# Editing a nanobody against a W2 domain-containing protein

The starting design is a 121-residue nanobody that lies across the helices of a W2 domain-containing protein from Bilateria. CDR1 and CDR3 cover a largely hydrophobic patch, while CDR2 reaches acidic loops.

Target: MTVLLKYITQESSSGFGSDEKALAEKETSLLKRYQPVLHAFLRDKSSLQLVAVYSLQMHFHALGFPRGHLLRWFVMLYDMEIVDEEAFLNWKEDVTDAYPGKGQALFQVNQWLTWLQEAESEEEDGDD

Starting nanobody: QVQLVESGGGLVQAGGSLRLSCTASGYTFTFIAVAWYRQAPGKERELVAAIYSRGRTNYADSVKGRFTISRDNTKNTVSLQMDSLKPEDTAVYYCNAFVFDRVLGELRDFWGQGTQVTVSS

Backbone model:
Amino acid sequence: MTVLLKYITQESSSGFGSDEKALAEKETSLLKRYQPVLHAFLRDKSSLQLVAVYSLQMHFHALGFPRGHLLRWFVMLYDMEIVDEEAFLNWKEDVTDAYPGKGQALFQVNQWLTWLQEAESEEEDGDD
Amino acid sequence: QVQLVESGGGLVQAGGSLRLSCTASGYTFTFIAVAWYRQAPGKERELVAAIYSRGRTNYADSVKGRFTISRDNTKNTVSLQMDSLKPEDTAVYYCNAFVFDRVLGELRDFWGQGTQVTVSS
Repeated sequence: MTVLLKYITQESSSGFGSDEKALAEKETSLLKRYQPVLHAFLRDKSSLQLVAVYSLQMHFHALGFPRGHLLRWFVMLYDMEIVDEEAFLNWKEDVTDAYPGKGQALFQVNQWLTWLQEAESEEEDGDD
Repeated sequence: QVQLVESGGGLVQAGGSLRLSCTASGYTFTFIAVAWYRQAPGKERELVAAIYSRGRTNYADSVKGRFTISRDNTKNTVSLQMDSLKPEDTAVYYCNAFVFDRVLGELRDFWGQGTQVTVSS
């Protein structure tokens, strides 16, 4: 699982310098291509989803947290139902994190996570 | 440059229906939350309906059961189906979108220019 996500992030980043539109389109295309496999491994498995979030943190730490890139992946993974709110919030609140870059990651994504926590966490019971 | 384009307003008789659409033109966006507001002359703008990421919806009490908000992410379009319209639904309807601009990597908030809905008795 972590290997697949690492492959997708590395493949999407290769060869693209400053063209953010082409990069974003490549990222979307690769995630859509692998979405069924990612769903098979990660859907409804919040501990594995948490591992995926940390894999992204480490990946973008190695790249120096380019502006908006980690956030783009968080938004895409949530929108595509690959990573759920619980996993992102567990990641945010994990104070024992031993992996590098948590502070820079939080700085980039905190506005979106705050929205997610406040707007989505009020979800009611199932449909009535 | 990003623009929200509303369409579908107009004049309708009481008991009739209209379907409003709000489309983001421009670059690749992910809708995070989209809402319809309305403002009648001399009144404050009020929330009518909202749709959030993954499809949760919220409605003003005055429109529950009559209005339905829906989203098509593949077309960056949010629609408001308005059934059983009443004269008190007469207002300018505004689309508001909270989006993620995937190219710029930024959260952004946009308002449409509004579309008139007039319900005659």

Numbering is sequential along each chain, not by antibody convention. Every structure and outcome here comes from computation, with nothing measured at the bench. Each candidate edits the binder and is compared with the incumbent, the best design so far.

## Glu106Val

Q: Glu106 in CDR3 forms a salt bridge with target Arg67. Can valine replace it?

A: Predicted affinity decreases. Valine finds no stable partner, so the lost charge pair is the likely cost.

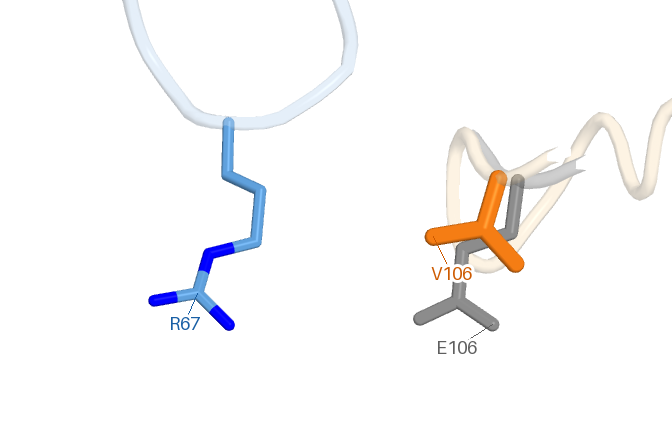
Glu106Val beside target Arg67, with the old side chain gray, the new one orange and target residues blue. Throughout, dashed lines are the polar contacts of just the one model drawn; some don't hold up in repeat predictions, and the text doesn't count them.

## Arg56Met

Q: Arg56 in CDR2 pairs with target Glu123 and hydrogen-bonds to the target's Ala119 backbone. What does methionine do?

A: It is predicted to impair binding. Methionine rests against target Glu120 but loses both polar links, suggesting this acidic stretch prefers a positive charge.

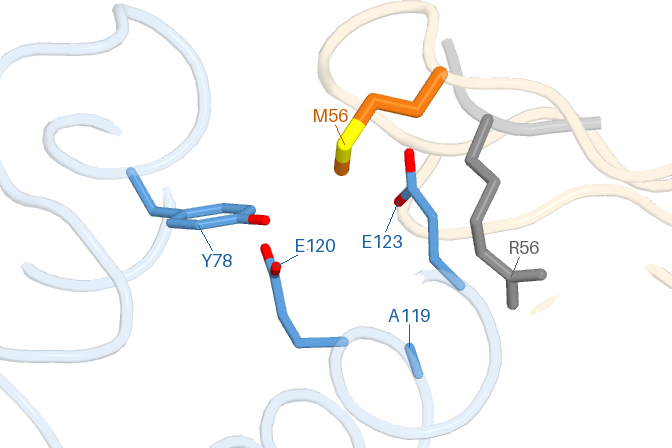
Arg56Met near target Ala119, Glu120 and Glu123.

## Arg102Val

Q: Arg102 in CDR3 lies against target Arg72, with a backbone hydrogen bond to it. How does valine compare?

A: Predicted affinity increases, making this the incumbent. Valine meets target Glu20 and Ala24, while binder Leu104 and Leu107 gain contacts with target Arg67 and Leu71. The benefit may come from the loop resettling more than from valine itself.

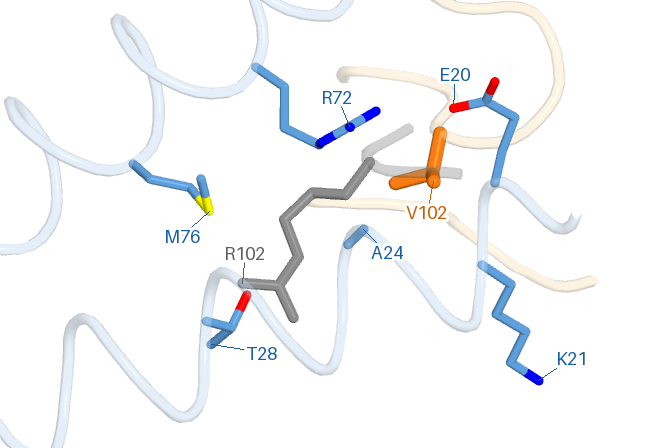
Arg102Val near target Glu20, Ala24 and Arg72.

## Ile32Leu and Ala33Ser

Q: In CDR1, Ile32 touches target Trp112 and Trp115, and Ala33 also touches Trp115. What happens when both change?

A: The predicted effect is strongly positive, and both edits carry forward. Leu32 spans target Val75 and Trp115, Ser33 hydrogen-bonds to Trp115, and binder Tyr52 reaches target Glu118. The pair may fit the tryptophan better, though this candidate cannot divide the credit.

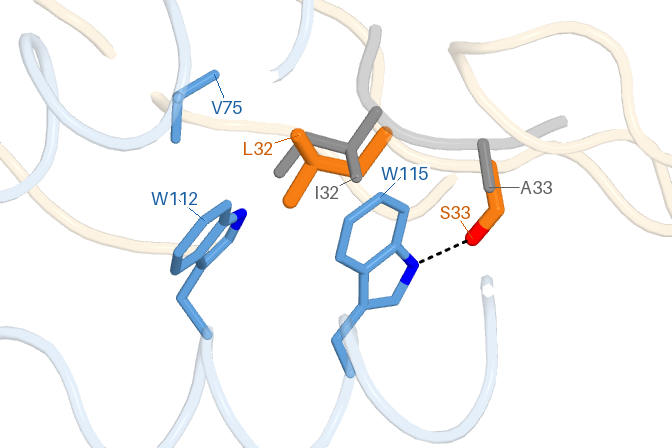
Ile32Leu and Ala33Ser with target Val75, Trp112 and Trp115.

## Tyr27Asn, Leu32Ile, Arg54Pro and Leu107Phe

Q: Tyr27 has no lasting contact, Leu32 touches target Val75 and Trp115, and Leu107 touches target Leu71, Gln111 and Trp112. Arg54 in CDR2 pairs with target Asp84 and hydrogen-bonds to the target backbone at Tyr78 and Val83. What follows from changing all four?

A: Predicted affinity decreases sharply, and the nanobody cannot be placed reliably. Proline cannot supply arginine's polar links, making it a suspect, but the edits are not separable.

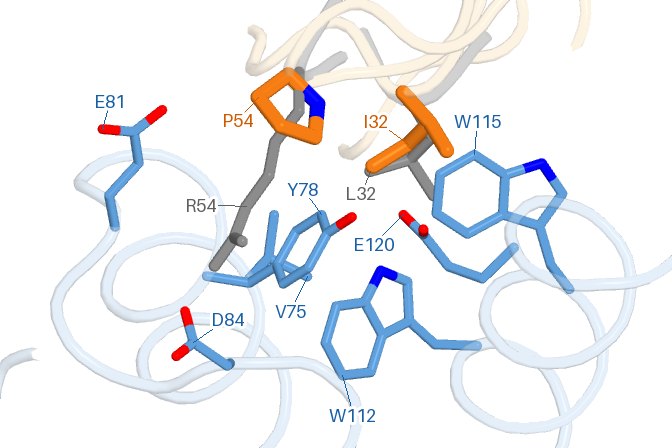
Arg54Pro and Leu32Ile with target Val75, Tyr78, Asp84 and Trp115.

## Leu32Ile

Q: Leu32 sits between target Val75 and Trp115. What if it alone reverts to isoleucine?

A: The predicted effect is negative. Isoleucine keeps only Trp115, and binder Ser33 loses its hydrogen bond. Branching closer to the backbone probably fits less well, suggesting leucine contributed to the earlier gain.

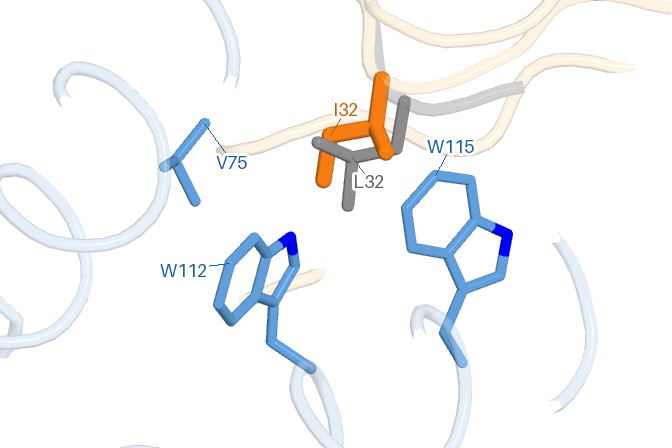
Leu32Ile with target Val75, Trp112 and Trp115.

## Phe98Tyr

Q: Phe98 in CDR3 leans on target Trp115. Does adding a hydroxyl matter?

A: Predicted affinity is essentially unchanged, so the incumbent stays. Tyrosine keeps the ring contact and hydrogen-bonds to target Gln111, a bond that may only repay the cost of shedding water.

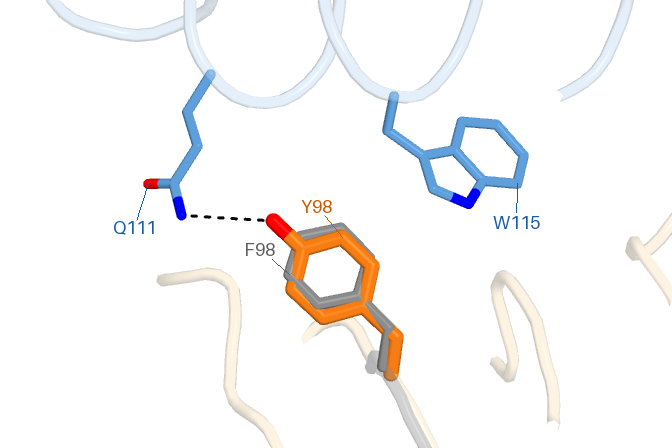
Phe98Tyr with target Gln111 and Trp115.

## Arg54Tyr

Q: Besides its salt bridge and backbone links, Arg54 lies along target Tyr78 and Glu81. How does tyrosine fare there?

A: This edit is predicted to impair binding severely, leaving no trustworthy binding position. A neutral ring presumably cannot replace a charged group that donates hydrogen bonds in several directions.

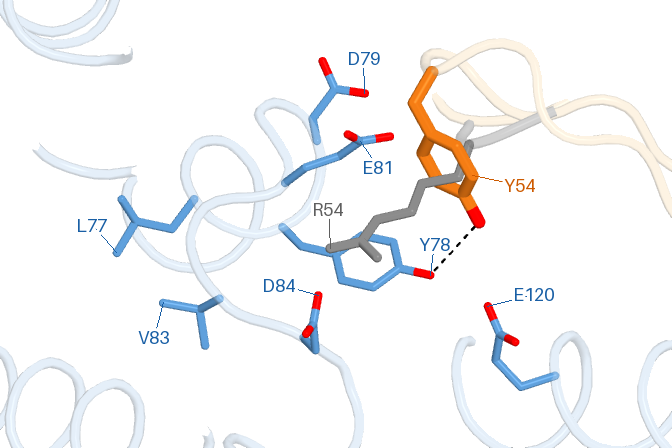
Arg54Tyr with target Tyr78, Glu81, Val83 and Asp84.

## Leu32Ile, Ser53Tyr, Thr57Arg and Leu107Trp

Q: Leu32 and Leu107 cover the hydrophobic patch. In CDR2, Ser53 grazes target Tyr78, Asp79 and Trp115, and Thr57 has no stable partner. How does this combination do?

A: The predicted effect is strongly negative, and the complex's geometry becomes uncertain. Ile32 is already unfavorable alone, and the bulky new rings may add crowding.

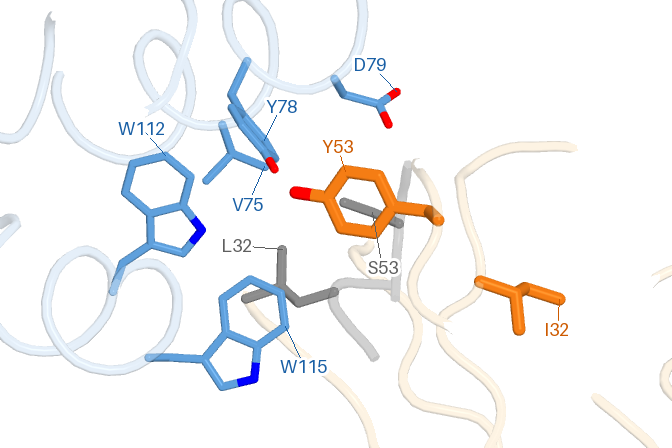
Ser53Tyr and Leu32Ile with target Val75, Tyr78, Asp79 and Trp115.

## Thr28Gly, Ser33Ala, Val102Ala and Asp109Asn

Q: Binder Thr28 and Asp109 make no lasting contacts, Ser33 hydrogen-bonds to target Trp115, and Val102 skims target Glu20, Lys21, Ala24 and Arg72. What do these edits do together?

A: Predicted affinity decreases. Ala102 gains a backbone hydrogen bond to target Arg72, but Ala33 only brushes Trp115, and binder Leu107 loses target Leu71. The missing serine bond is one plausible cause.

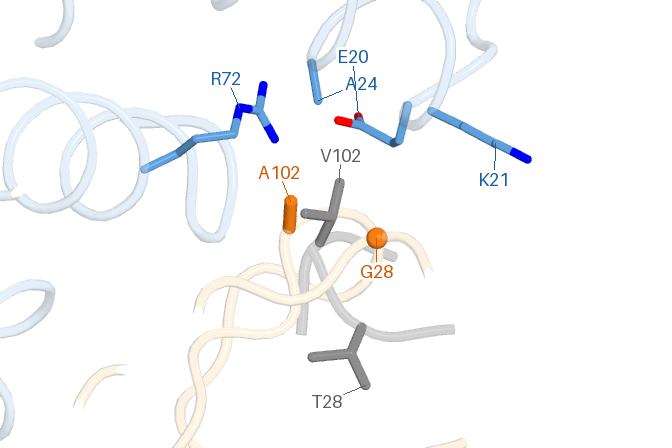
Val102Ala and Thr28Gly with target Glu20, Lys21, Ala24 and Arg72.

## Thr30Ile and Phe100Leu

Q: Thr30 in CDR1 touches target Val75, and Phe100 in CDR3 covers target Leu71 and Arg72. What about aliphatic replacements?

A: The predicted effect is neutral, and neither edit is kept. Ile30 adds target Met76 and Asp79, and Leu100 adds Val75. Binder Arg56 and Leu104 lose hydrogen bonds, perhaps offsetting those gains.

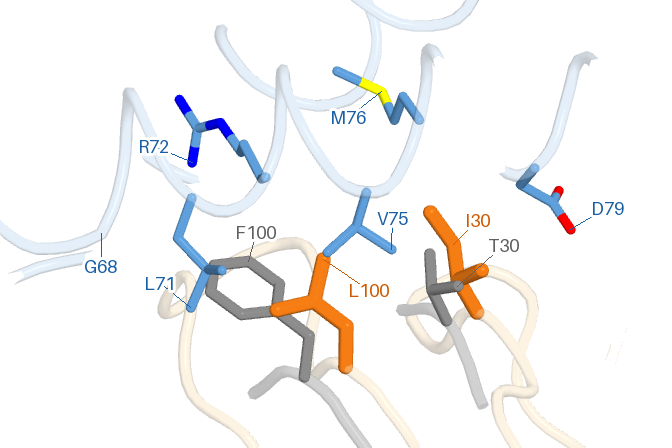
Phe100Leu and Thr30Ile with target Leu71, Arg72, Val75, Met76 and Asp79.

## Arg54Leu and Thr57Lys

Q: Arg54 grips the target around Asp84, while Thr57 has no regular partner. What do leucine and lysine bring?

A: Predicted affinity decreases steeply. The nanobody shifts, Leu54 touches only target Asp79, and Lys57 finds no partner. As with tyrosine, losing arginine's polar network is the likely cause.

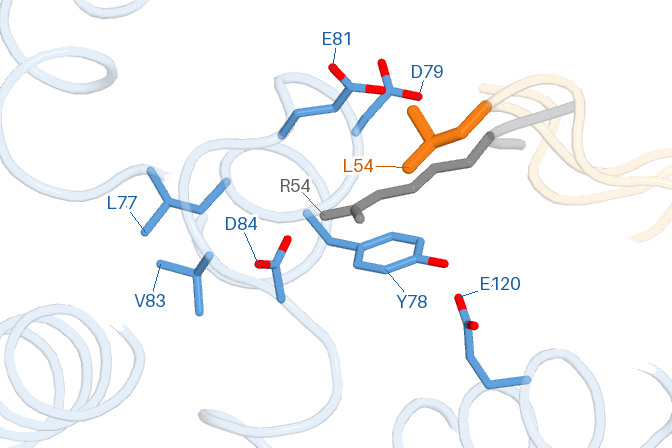
Arg54Leu with target Tyr78, Asp79, Val83 and Asp84.

## Tyr59Arg

Q: Tyr59 in CDR2 only grazes target Asp127. What does a positive charge do here?

A: Predicted affinity holds about level, and the incumbent remains. Arginine forms no persistent contact, possibly because the target's acidic tail is mobile.

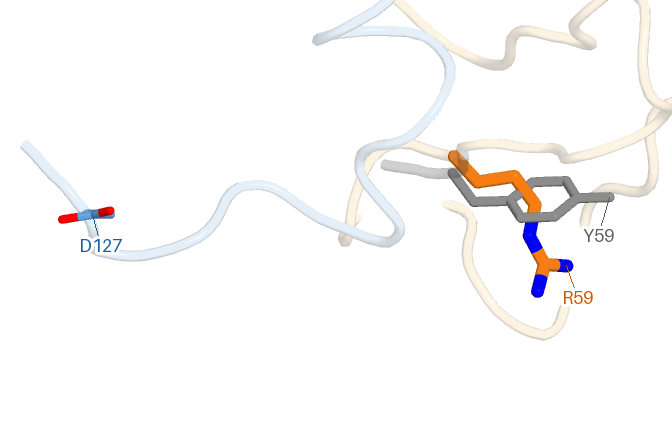
Tyr59Arg near target Asp127.

## Thr28Gly, Phe98Tyr, Phe100Leu and Val102Arg

Q: Binder Thr28 has no stable partner, Phe98 touches target Trp115, Phe100 covers target Leu71 and Arg72, and Val102 lightly meets the surface around target Ala24. How do these edits combine?

A: They are predicted to improve binding, and all enter the incumbent. Tyr98 hydrogen-bonds to target Gln111, and Leu100 adds target Val75. Arg102 hydrogen-bonds to the target's Thr28, regains its backbone bond to Arg72 and touches Met76. No edit earns sole credit, but arginine's return suggests that the preference at 102 depends on its neighbors.

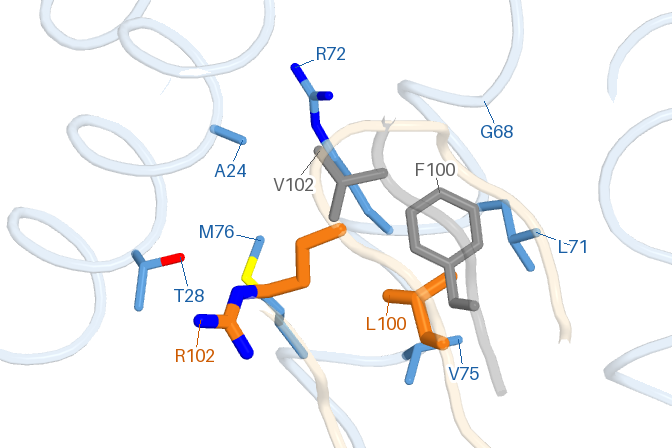
Phe100Leu and Val102Arg with target Thr28, Leu71, Arg72, Val75 and Met76.

## Arg56Lys

Q: Arg56 now hydrogen-bonds to the target backbone at Glu118 and Ser121 and touches Glu120. Can lysine stand in?

A: Predicted affinity barely moves, so arginine stays. Lysine keeps the Glu118 bond and, unlike methionine, the positive charge, which may be what matters.

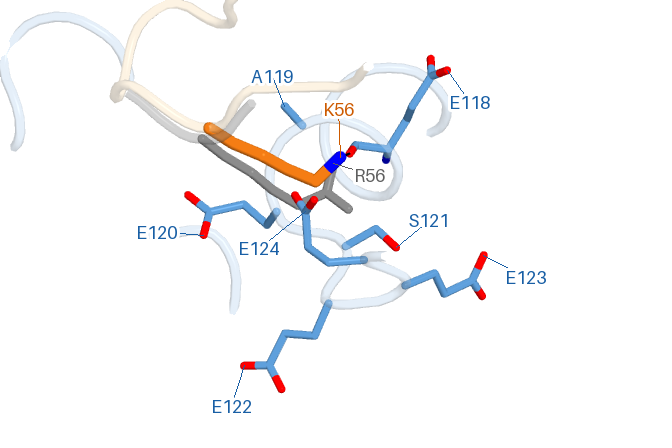
Arg56Lys along target Glu118 to Glu124.

## The best design

The best design carries Thr28Gly, Ile32Leu, Ala33Ser, Phe98Tyr and Phe100Leu. Its modelled interface is confident, and its predicted affinity is far above the start's.

Final nanobody: QVQLVESGGGLVQAGGSLRLSCTASGYGFTFLSVAWYRQAPGKERELVAAIYSRGRTNYADSVKGRFTISRDNTKNTVSLQMDSLKPEDTAVYYCNAYVLDRVLGELRDFWGQGTQVTVSS

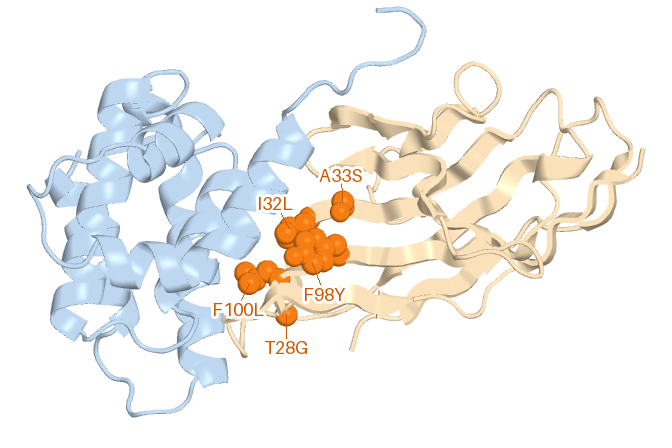
The final complex, with the target pale blue, the binder pale orange and side chains differing from the start as orange spheres.

## What this target wants

The predictions favor a close fit around target Trp115: leucine at binder position 32, probably a small hydrogen-bonding serine at 33, and either phenylalanine or tyrosine at 98. Hydrophobic side chains at binder 100 and 107 cover the adjoining patch around target Leu71, while the choice at 102 appears to depend on context.

Around that core, they favor complementary charges: binder Arg54 for target Asp84 and the nearby backbone, arginine or lysine at 56 for the acidic stretch, and binder Glu106 for target Arg67. They argue against neutralizing these positions, especially 54, and against isoleucine at 32. Bulky rings at 53 or 107 also merit caution, though they appear only alongside other edits.